# Nanobody substitutions against a cupin domain-containing protein

The target is a cupin domain-containing protein from Pelobacter seleniigenes.

Target sequence: MNTNRLRDNQIVQVSPVKTRRIVHTDNLMMAIWDFSDGPWETPEPYHSHPQDQIVYLADGEVEFFIEEESCLLSAGDTVAVPGGLPHTVRLLTEKVRLVDTWTPLRQEFLES

Starting nanobody, numbered sequentially like the target: EVQLVESGGGLVQAGGSLRLSCVASGIPLEGSYNAWYRQPPGNERDWVATIRGTLTMYADSVKGRFTVSRDNAKNTLYLQMNSLEPEDTATYYCWDRRANIWGQGTLVTVSS

Structure prediction before any mutation:
């Protein structure tokens, strides 16, 4: 059984206000991001990758951008990002939990 | 056979300019989503620029200095790179979303 439990210390501290947890198979990857420094006045820089992506907002509120369009997401909402489309996010609440899934794997997240 | 072939890389001094080309064969670029990525030595492949129809978008690190364009009659994607900095040193790759295919890459080296 391949699990990622919060109590198992598999959390990567990306910054004082941002953490990441990863679980994956050979073809599917999930990341759980926790942010604690919202709200933000501006979104993060745009980024893009060839992998298809689905985002699930588990907690908080965000404005999510794909190319020149945006939408507001509340906890429980999802958004699909076809591979190659530039996207970014702006936190609207102090704390946010985003769950990203990709296929194929994001190789940069497989390092030790 | 569907193929993308990059060219135009080389050695250039900081502040200089280069124009990269990506010639597609076996698939029309028109109507597709095309992008440039770059892989700095020892690093991951990073998004640089995207073009879809008349929409162009750029990574923050290149905005204002690089211009992506496409000539549909020549089936060629271009990247005009101005005000080059040593941090722009990388192998540059073109990508086509429809075929999900990469070119072989062209090396750009920017000396200080």
């Amino acid at each position: 059984m391949n699990t990622n439990r919060l109590r198992d210390n598999q959390i990567v501290q990306v910054s004082p206000v941002k953490t990441r947890r990863i679980v994956h198979t050979d073809n599917l990857m999930m990341a759980i991001w926790d942010f604690s420094d919202g709200p933000w006045e501006t979104p993060e820089p745009y980024h893009s990758h060839p992998q298809d992506q689905i985002v699930y907002l588990a907690d908080g509120e965000v404005e999510f951008f794909i190319e020149e369009e945006s939408c507001l997401l509340s906890a429980g909402d999802t958004v699909a990002v076809p591979g190659g489309l530039p996207h970014t996010v702006r936190l609207l609440t102090e704390k946010v939990r985003l769950v990203d899934t990709w296929t194929p794997l994001r190789q940069e997240f497989l390092e030790s | 056979e569907v193929q993308l072939v990059e060219s135009g890389g080389g050695l250039v001094q900081a502040g200089g300019s280069l124009r990269l080309s990506c010639v597609a064969s076996g698939i029309p670029l028109e109507g597709s989503y095309n992008a440039w990525y770059r892989q700095p030595p020892g690093n991951e492949r990073d998004w640089v620029a995207t073009i879809r129809g008349t929409l162009t978008m750029y990574a923050d690190s290149v905005k204002g200095r690089f211009t992506v364009s496409r000539d549909n009659a020549k089936n060629t994607l271009y990247l005009q790179m101005n005000s080059l900095e040593p941090e722009d040193t990388a192998t540059y790759y073109c990508w086509d979303r429809r075929a999900n295919i990469w070119g072989q890459g062209t090396l750009v080296t920017v000396s200080s």

Every structure and outcome here comes from prediction, not from experiment.

## R52H

The binder's Arg52, in CDR2, forms a salt bridge with the target's Glu67. Would histidine compromise the hold? Unlikely: it is predicted to tighten, and R52H becomes the running best. His52 only grazes Glu67, so the salt bridge appears dispensable, though the contacts leave the gain unexplained.

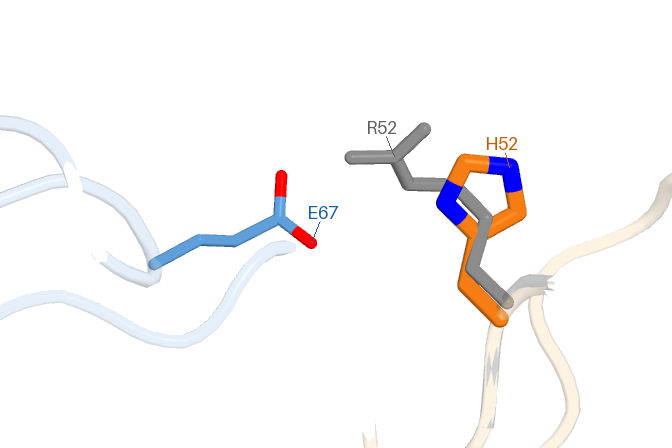
R52H beside Glu67, with the old side chain gray, the new one orange and target residues blue. Dashes in these pictures mark polar contacts in a single prediction; the discussion ignores those that don't recur across predictions.

## R97W

The binder's Arg97, in CDR3, hydrogen-bonds to the backbone of the target's Gly83. Should we worry about tryptophan here? Yes, predicted binding worsens sharply, so Arg97 stays. The mutant has no reliable docking position; a rigid ring probably cannot reach that backbone as arginine does.

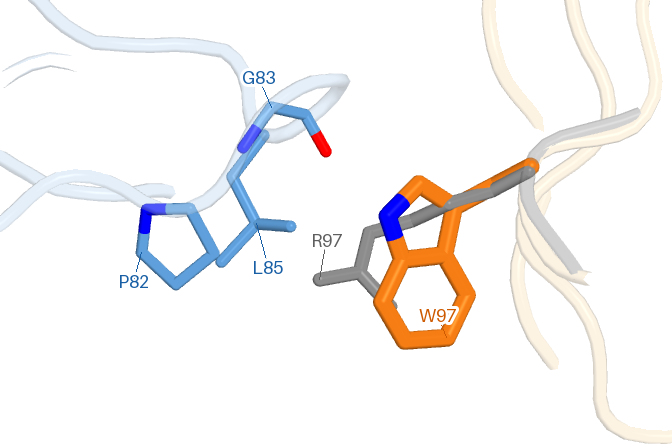
R97W overlaid on the earlier pose, near the target's Pro82, Gly83 and Leu85.

## E30G+R97K

The binder's Glu30, in CDR1, makes no lasting target contact, while Arg97 bonds to the target's Gly83. With glycine and lysine, would binding get stronger? Yes, by prediction, and both join the running best. Lys97 keeps the backbone bond and Gly30 stays uninvolved, but neither can be credited separately.

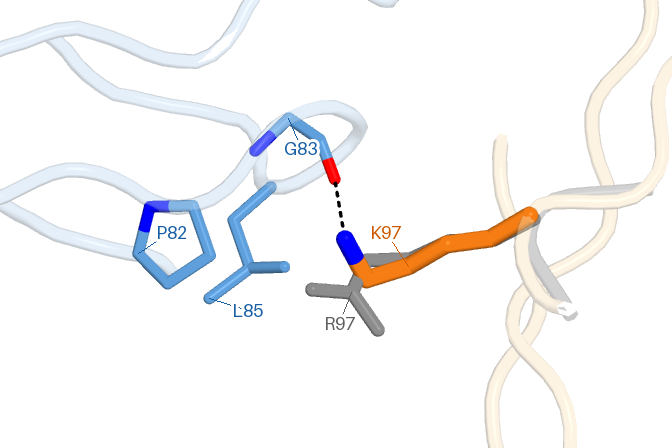
R97K near the target's Pro82, Gly83 and Leu85.

## Y33S+M57I

The binder's Tyr33, in CDR1, hydrogen-bonds to the target's Glu67 and rests against it and Leu85. Its Met57, in CDR2, meets the target's Tyr46, Glu67 and Pro86. How do serine and isoleucine affect recognition? Predicted recognition suffers badly, and both are dropped. No convincing complex emerges. Serine may leave a gap, though either substitution could contribute.

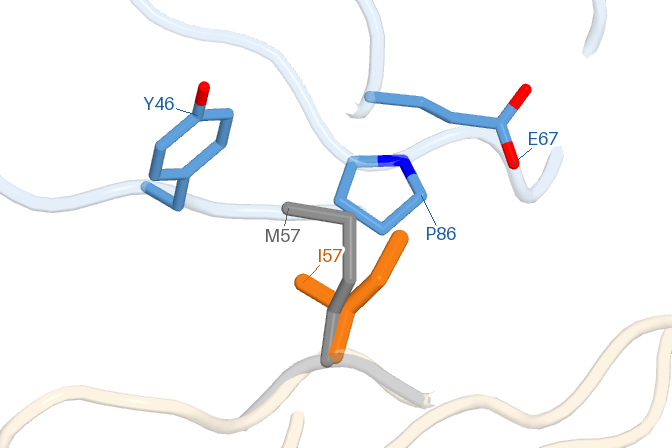
M57I overlaid on the earlier pose, with the target's Tyr46, Glu67 and Pro86.

## T50V+N100K

The binder's Thr50, in CDR2, lies against the target's Pro86, and its Asn100, in CDR3, just brushes the target's Pro50. Do valine and lysine make association less stable? Yes, far less in the model, so neither is kept. Placement becomes uncertain, and we cannot tell whether the lost hydroxyl or the added charge matters.

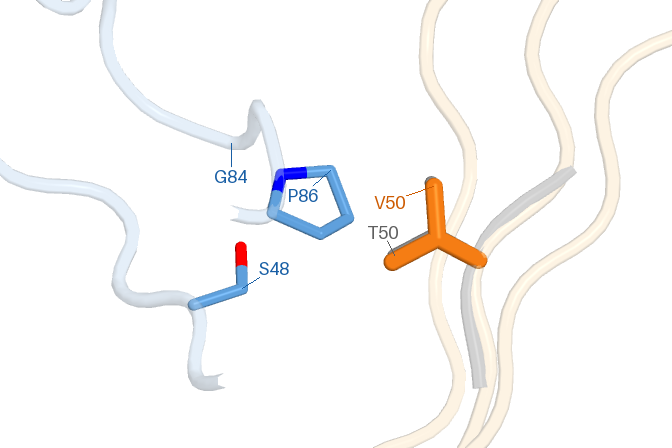
T50V overlaid on the earlier pose, with the target's Ser48, Gly84 and Pro86.

## Y33K+L55P

The binder's Tyr33 touches the target's Glu67 and Leu85, while its Leu55, in CDR2, leans on Glu67 and Glu68. Would lysine and proline loosen the hold? Yes, the predicted loss is severe, and the running best stands. No dependable pose remains. Lysine may sit poorly beside the nonpolar Leu85, or proline may distort CDR2.

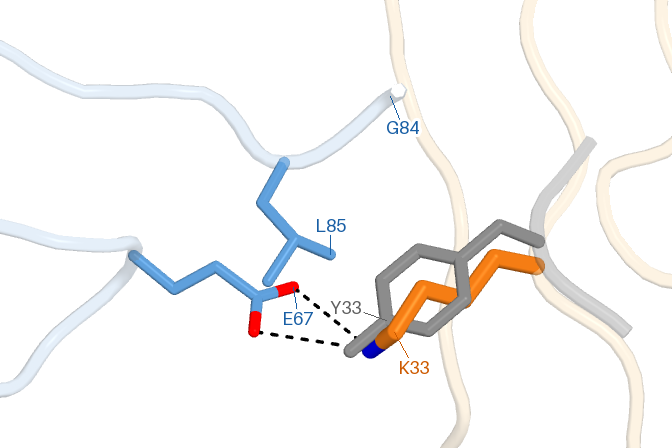
Y33K with the target's Glu67, Gly84 and Leu85.

## L55F

Now only the binder's Leu55 changes, beside the target's Glu67 and Glu68. Is phenylalanine cause for concern? Yes, binding is predicted to fall steeply, so leucine stays. Phe55 touches both glutamates, and the contacts therefore offer no explanation. Perhaps the larger, flat ring fits awkwardly.

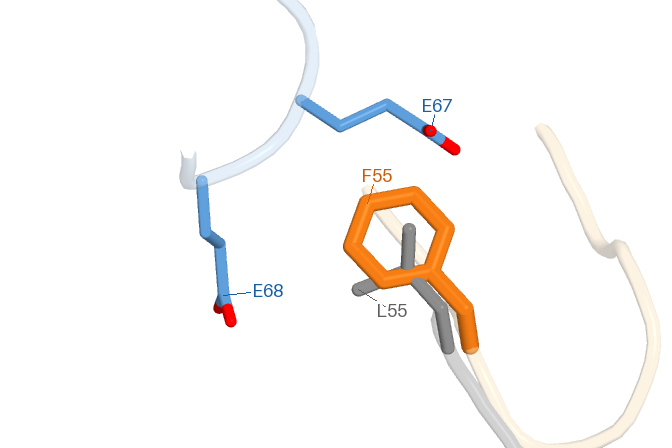
L55F beside the target's Glu67 and Glu68.

## K97L

The binder's Lys97 bonds to the backbone of the target's Gly83. Would leucine strengthen binding? No, it is expected to weaken greatly, and lysine is retained. The mutant finds no trustworthy pose, plausibly because leucine's side chain cannot donate a hydrogen bond and carries no charge.

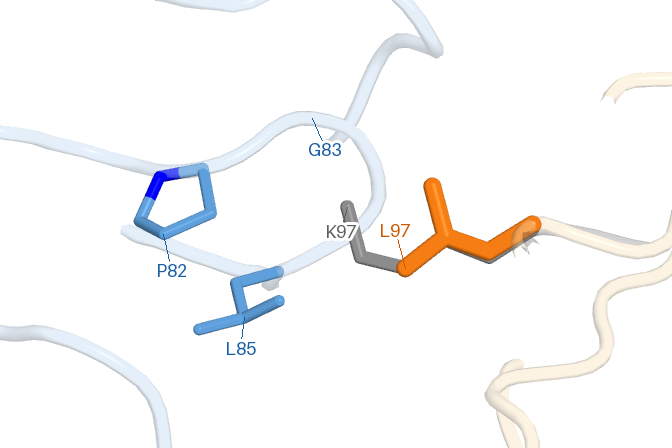
K97L overlaid on the earlier pose, near the target's Pro82, Gly83 and Leu85.

## Y33F+K97M

The binder's Tyr33 and Lys97 hydrogen-bond to the target's Glu67 and Gly83, respectively. What do phenylalanine and methionine do to recognition? It deteriorates drastically in the prediction, and neither carries forward. The docking is unresolved. Both side chains lose their donor groups; the earlier mutants cast suspicion on position 97, without proving it responsible.

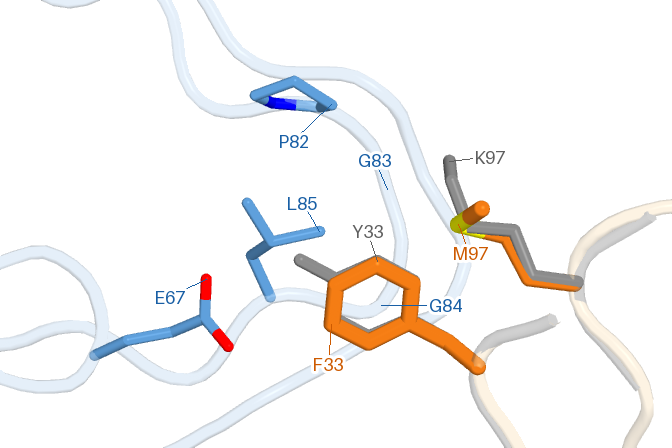
Y33F+K97M overlaid on the earlier pose, with the target's Glu67, Pro82, Gly83, Gly84 and Leu85.

## Y33L

The binder's Tyr33 still bonds to the target's Glu67 and touches Leu85. Does leucine destabilize the association? No, the modelled association becomes more stable, and Y33L joins the running best. Leu33 nestles against the target's Gly84 and Leu85, while the binder's His52 now hydrogen-bonds to Glu67. A compact nonpolar side chain may suit this patch while letting histidine take over the polar role.

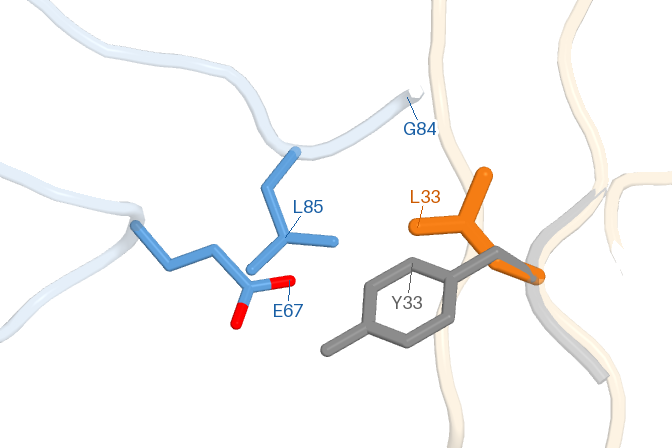
Y33L with the target's Glu67, Gly84 and Leu85.

## W95Q

The binder's Trp95, in CDR3, covers the target's Pro50 and Gly84. Would glutamine compromise the hold? Yes, severely by prediction, so tryptophan remains. No credible pose is found. Proline and glycine make good surfaces for an aromatic ring, which the smaller, polar glutamine probably cannot replace.

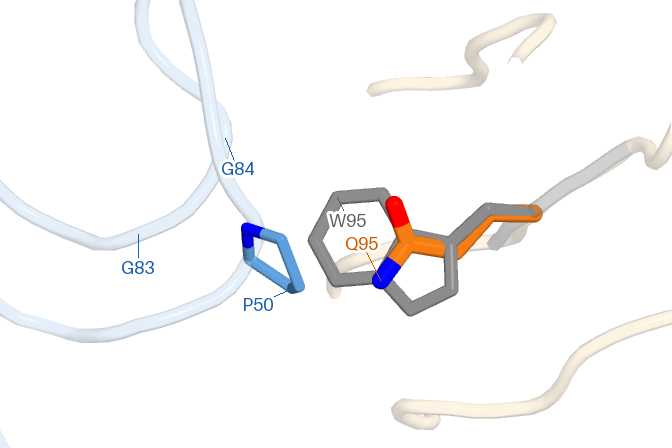
W95Q overlaid on the earlier pose, with the target's Pro50, Gly83 and Gly84.

## L33M+H52L

The binder's Leu33 contacts the target's Gly84 and Leu85, and its His52 bonds to Glu67. Might methionine and leucine wreck binding? Yes, the predicted damage is large, and both are discarded. The complex becomes ill-defined. Leu52 cannot offer Glu67 a side-chain hydrogen bond, a plausible cause, although Met33 may share the blame.

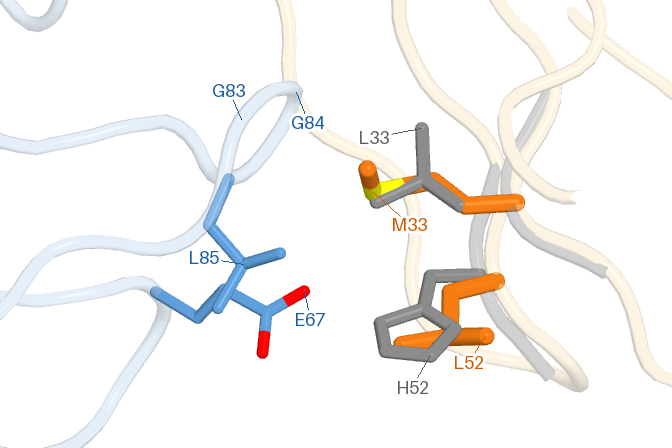
L33M+H52L overlaid on the earlier pose, with the target's Glu67, Gly83, Gly84 and Leu85.

## M57R

The binder's Met57 sits against the target's Tyr46, Glu67 and Pro86. Would arginine make binding stronger? No, it is predicted to weaken, so methionine stays. Yet Arg57 touches Tyr46 and Pro86, hydrogen-bonds to Tyr46 and the Glu67 backbone, and forms a salt bridge with Glu68. The binder's Glu44 also meets the target's Gln107. The new bonds may not repay the cost of stripping water from a charge in this partly nonpolar spot.

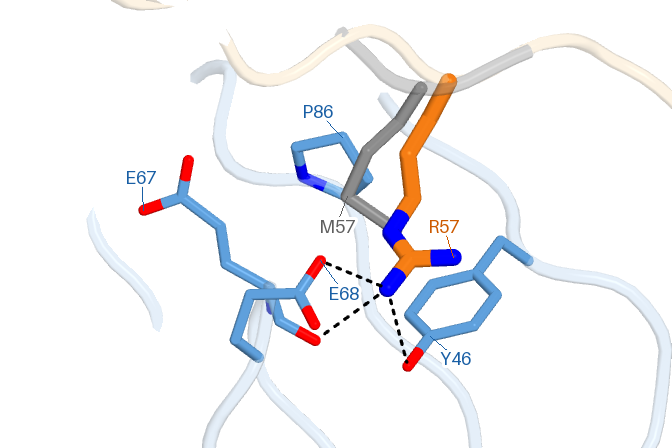
M57R with the target's Tyr46, Glu67, Glu68 and Pro86.

## H52R

The binder's His52 hydrogen-bonds to the target's Glu67. How does restoring arginine affect recognition? Predicted recognition looks essentially the same, and the running best keeps histidine. The salt bridge returns, while the binder's Glu44 approaches the target's like-charged Glu111. Either residue seems able to partner Glu67, so histidine's earlier advantage may depend on the surrounding sequence.

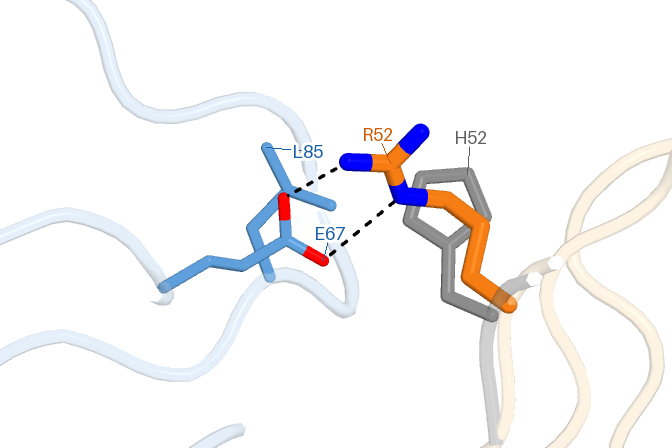
H52R with the target's Glu67 and Leu85.

## M57V

Return to the binder's Met57, against the target's Tyr46, Glu67 and Pro86. Does valine make association less stable? No, computed stability is about the same, and methionine is kept. Val57 loses Glu67 but retains Tyr46 and Pro86, suggesting that nonpolar contact with those rings matters more than length.

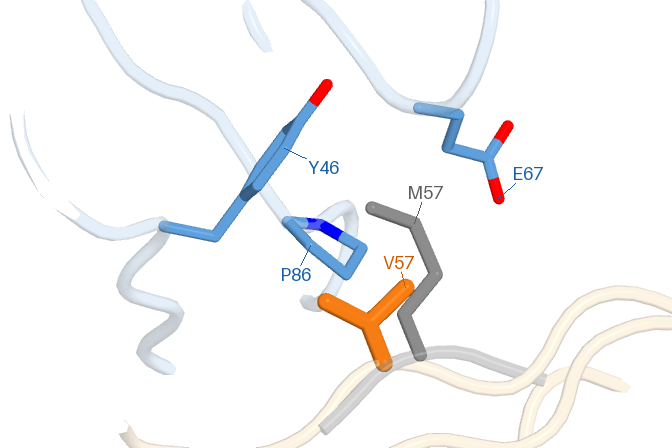
M57V with the target's Tyr46, Glu67 and Pro86.

## L33F+L55I

The binder's Leu33 meets the target's Gly84 and Leu85, and its Leu55 meets Glu67 and Glu68. Would phenylalanine and isoleucine loosen the hold? Yes, greatly in the model, so both leucines stay. Phe33 keeps the same partners, whereas Ile55 hardly reaches the glutamates. Lost contact or a crowding ring could each be responsible.

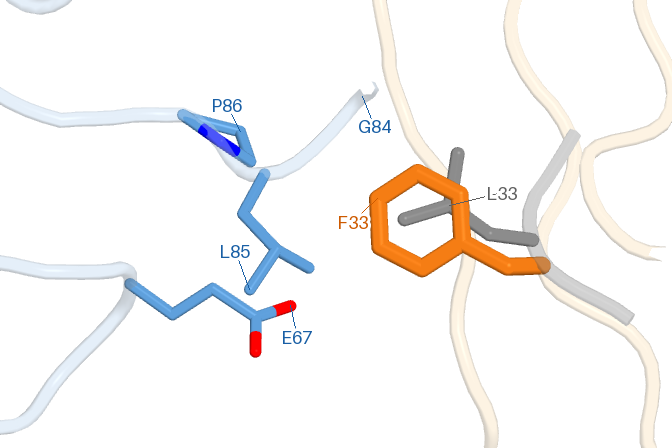
L33F with the target's Glu67, Gly84, Leu85 and Pro86.

## What this target wants

The overall best carries E30G+Y33L+R52H+R97K. It is predicted to bind far better than the start, with a confidently modelled interface.

Final sequence: EVQLVESGGGLVQAGGSLRLSCVASGIPLGGSLNAWYRQPPGNERDWVATIHGTLTMYADSVKGRFTVSRDNAKNTLYLQMNSLEPEDTATYYCWDKRANIWGQGTLVTVSS

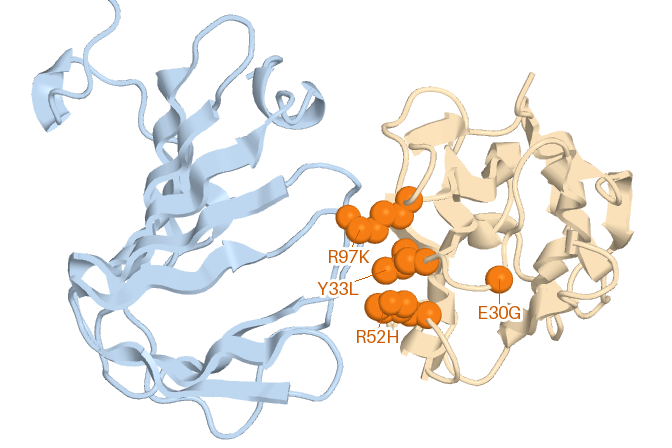
The final complex, with the target pale blue, the binder pale orange and side chains that differ from the start as orange spheres.

The predictions favor nonpolar cover for the target's loops: binder Leu33 on Gly84 and Leu85, Trp95 on Pro50 and Gly84, and methionine or valine at 57 on Tyr46 and Pro86. They also favor long, positively charged lysine or arginine at 97 for the Gly83 backbone, histidine or arginine at 52 for Glu67, and leucine at 55 beside Glu67 and Glu68.

The binder's framework adds contacts never varied here: Trp47 on the target's residues 46–48 and Pro86, Tyr37 on His49 and Pro50, Trp102 on Pro50, Asp60 on Pro45, and Glu44 on Glu108. Binder Thr50, on Pro86, changed only in a pair, so its requirements remain uncertain.

The predictions argue against nonpolar residues at binder position 97, glutamine at 95, phenylalanine at 55 and arginine at 57. Even beside this target's glutamates, an extra salt bridge need not improve predicted binding.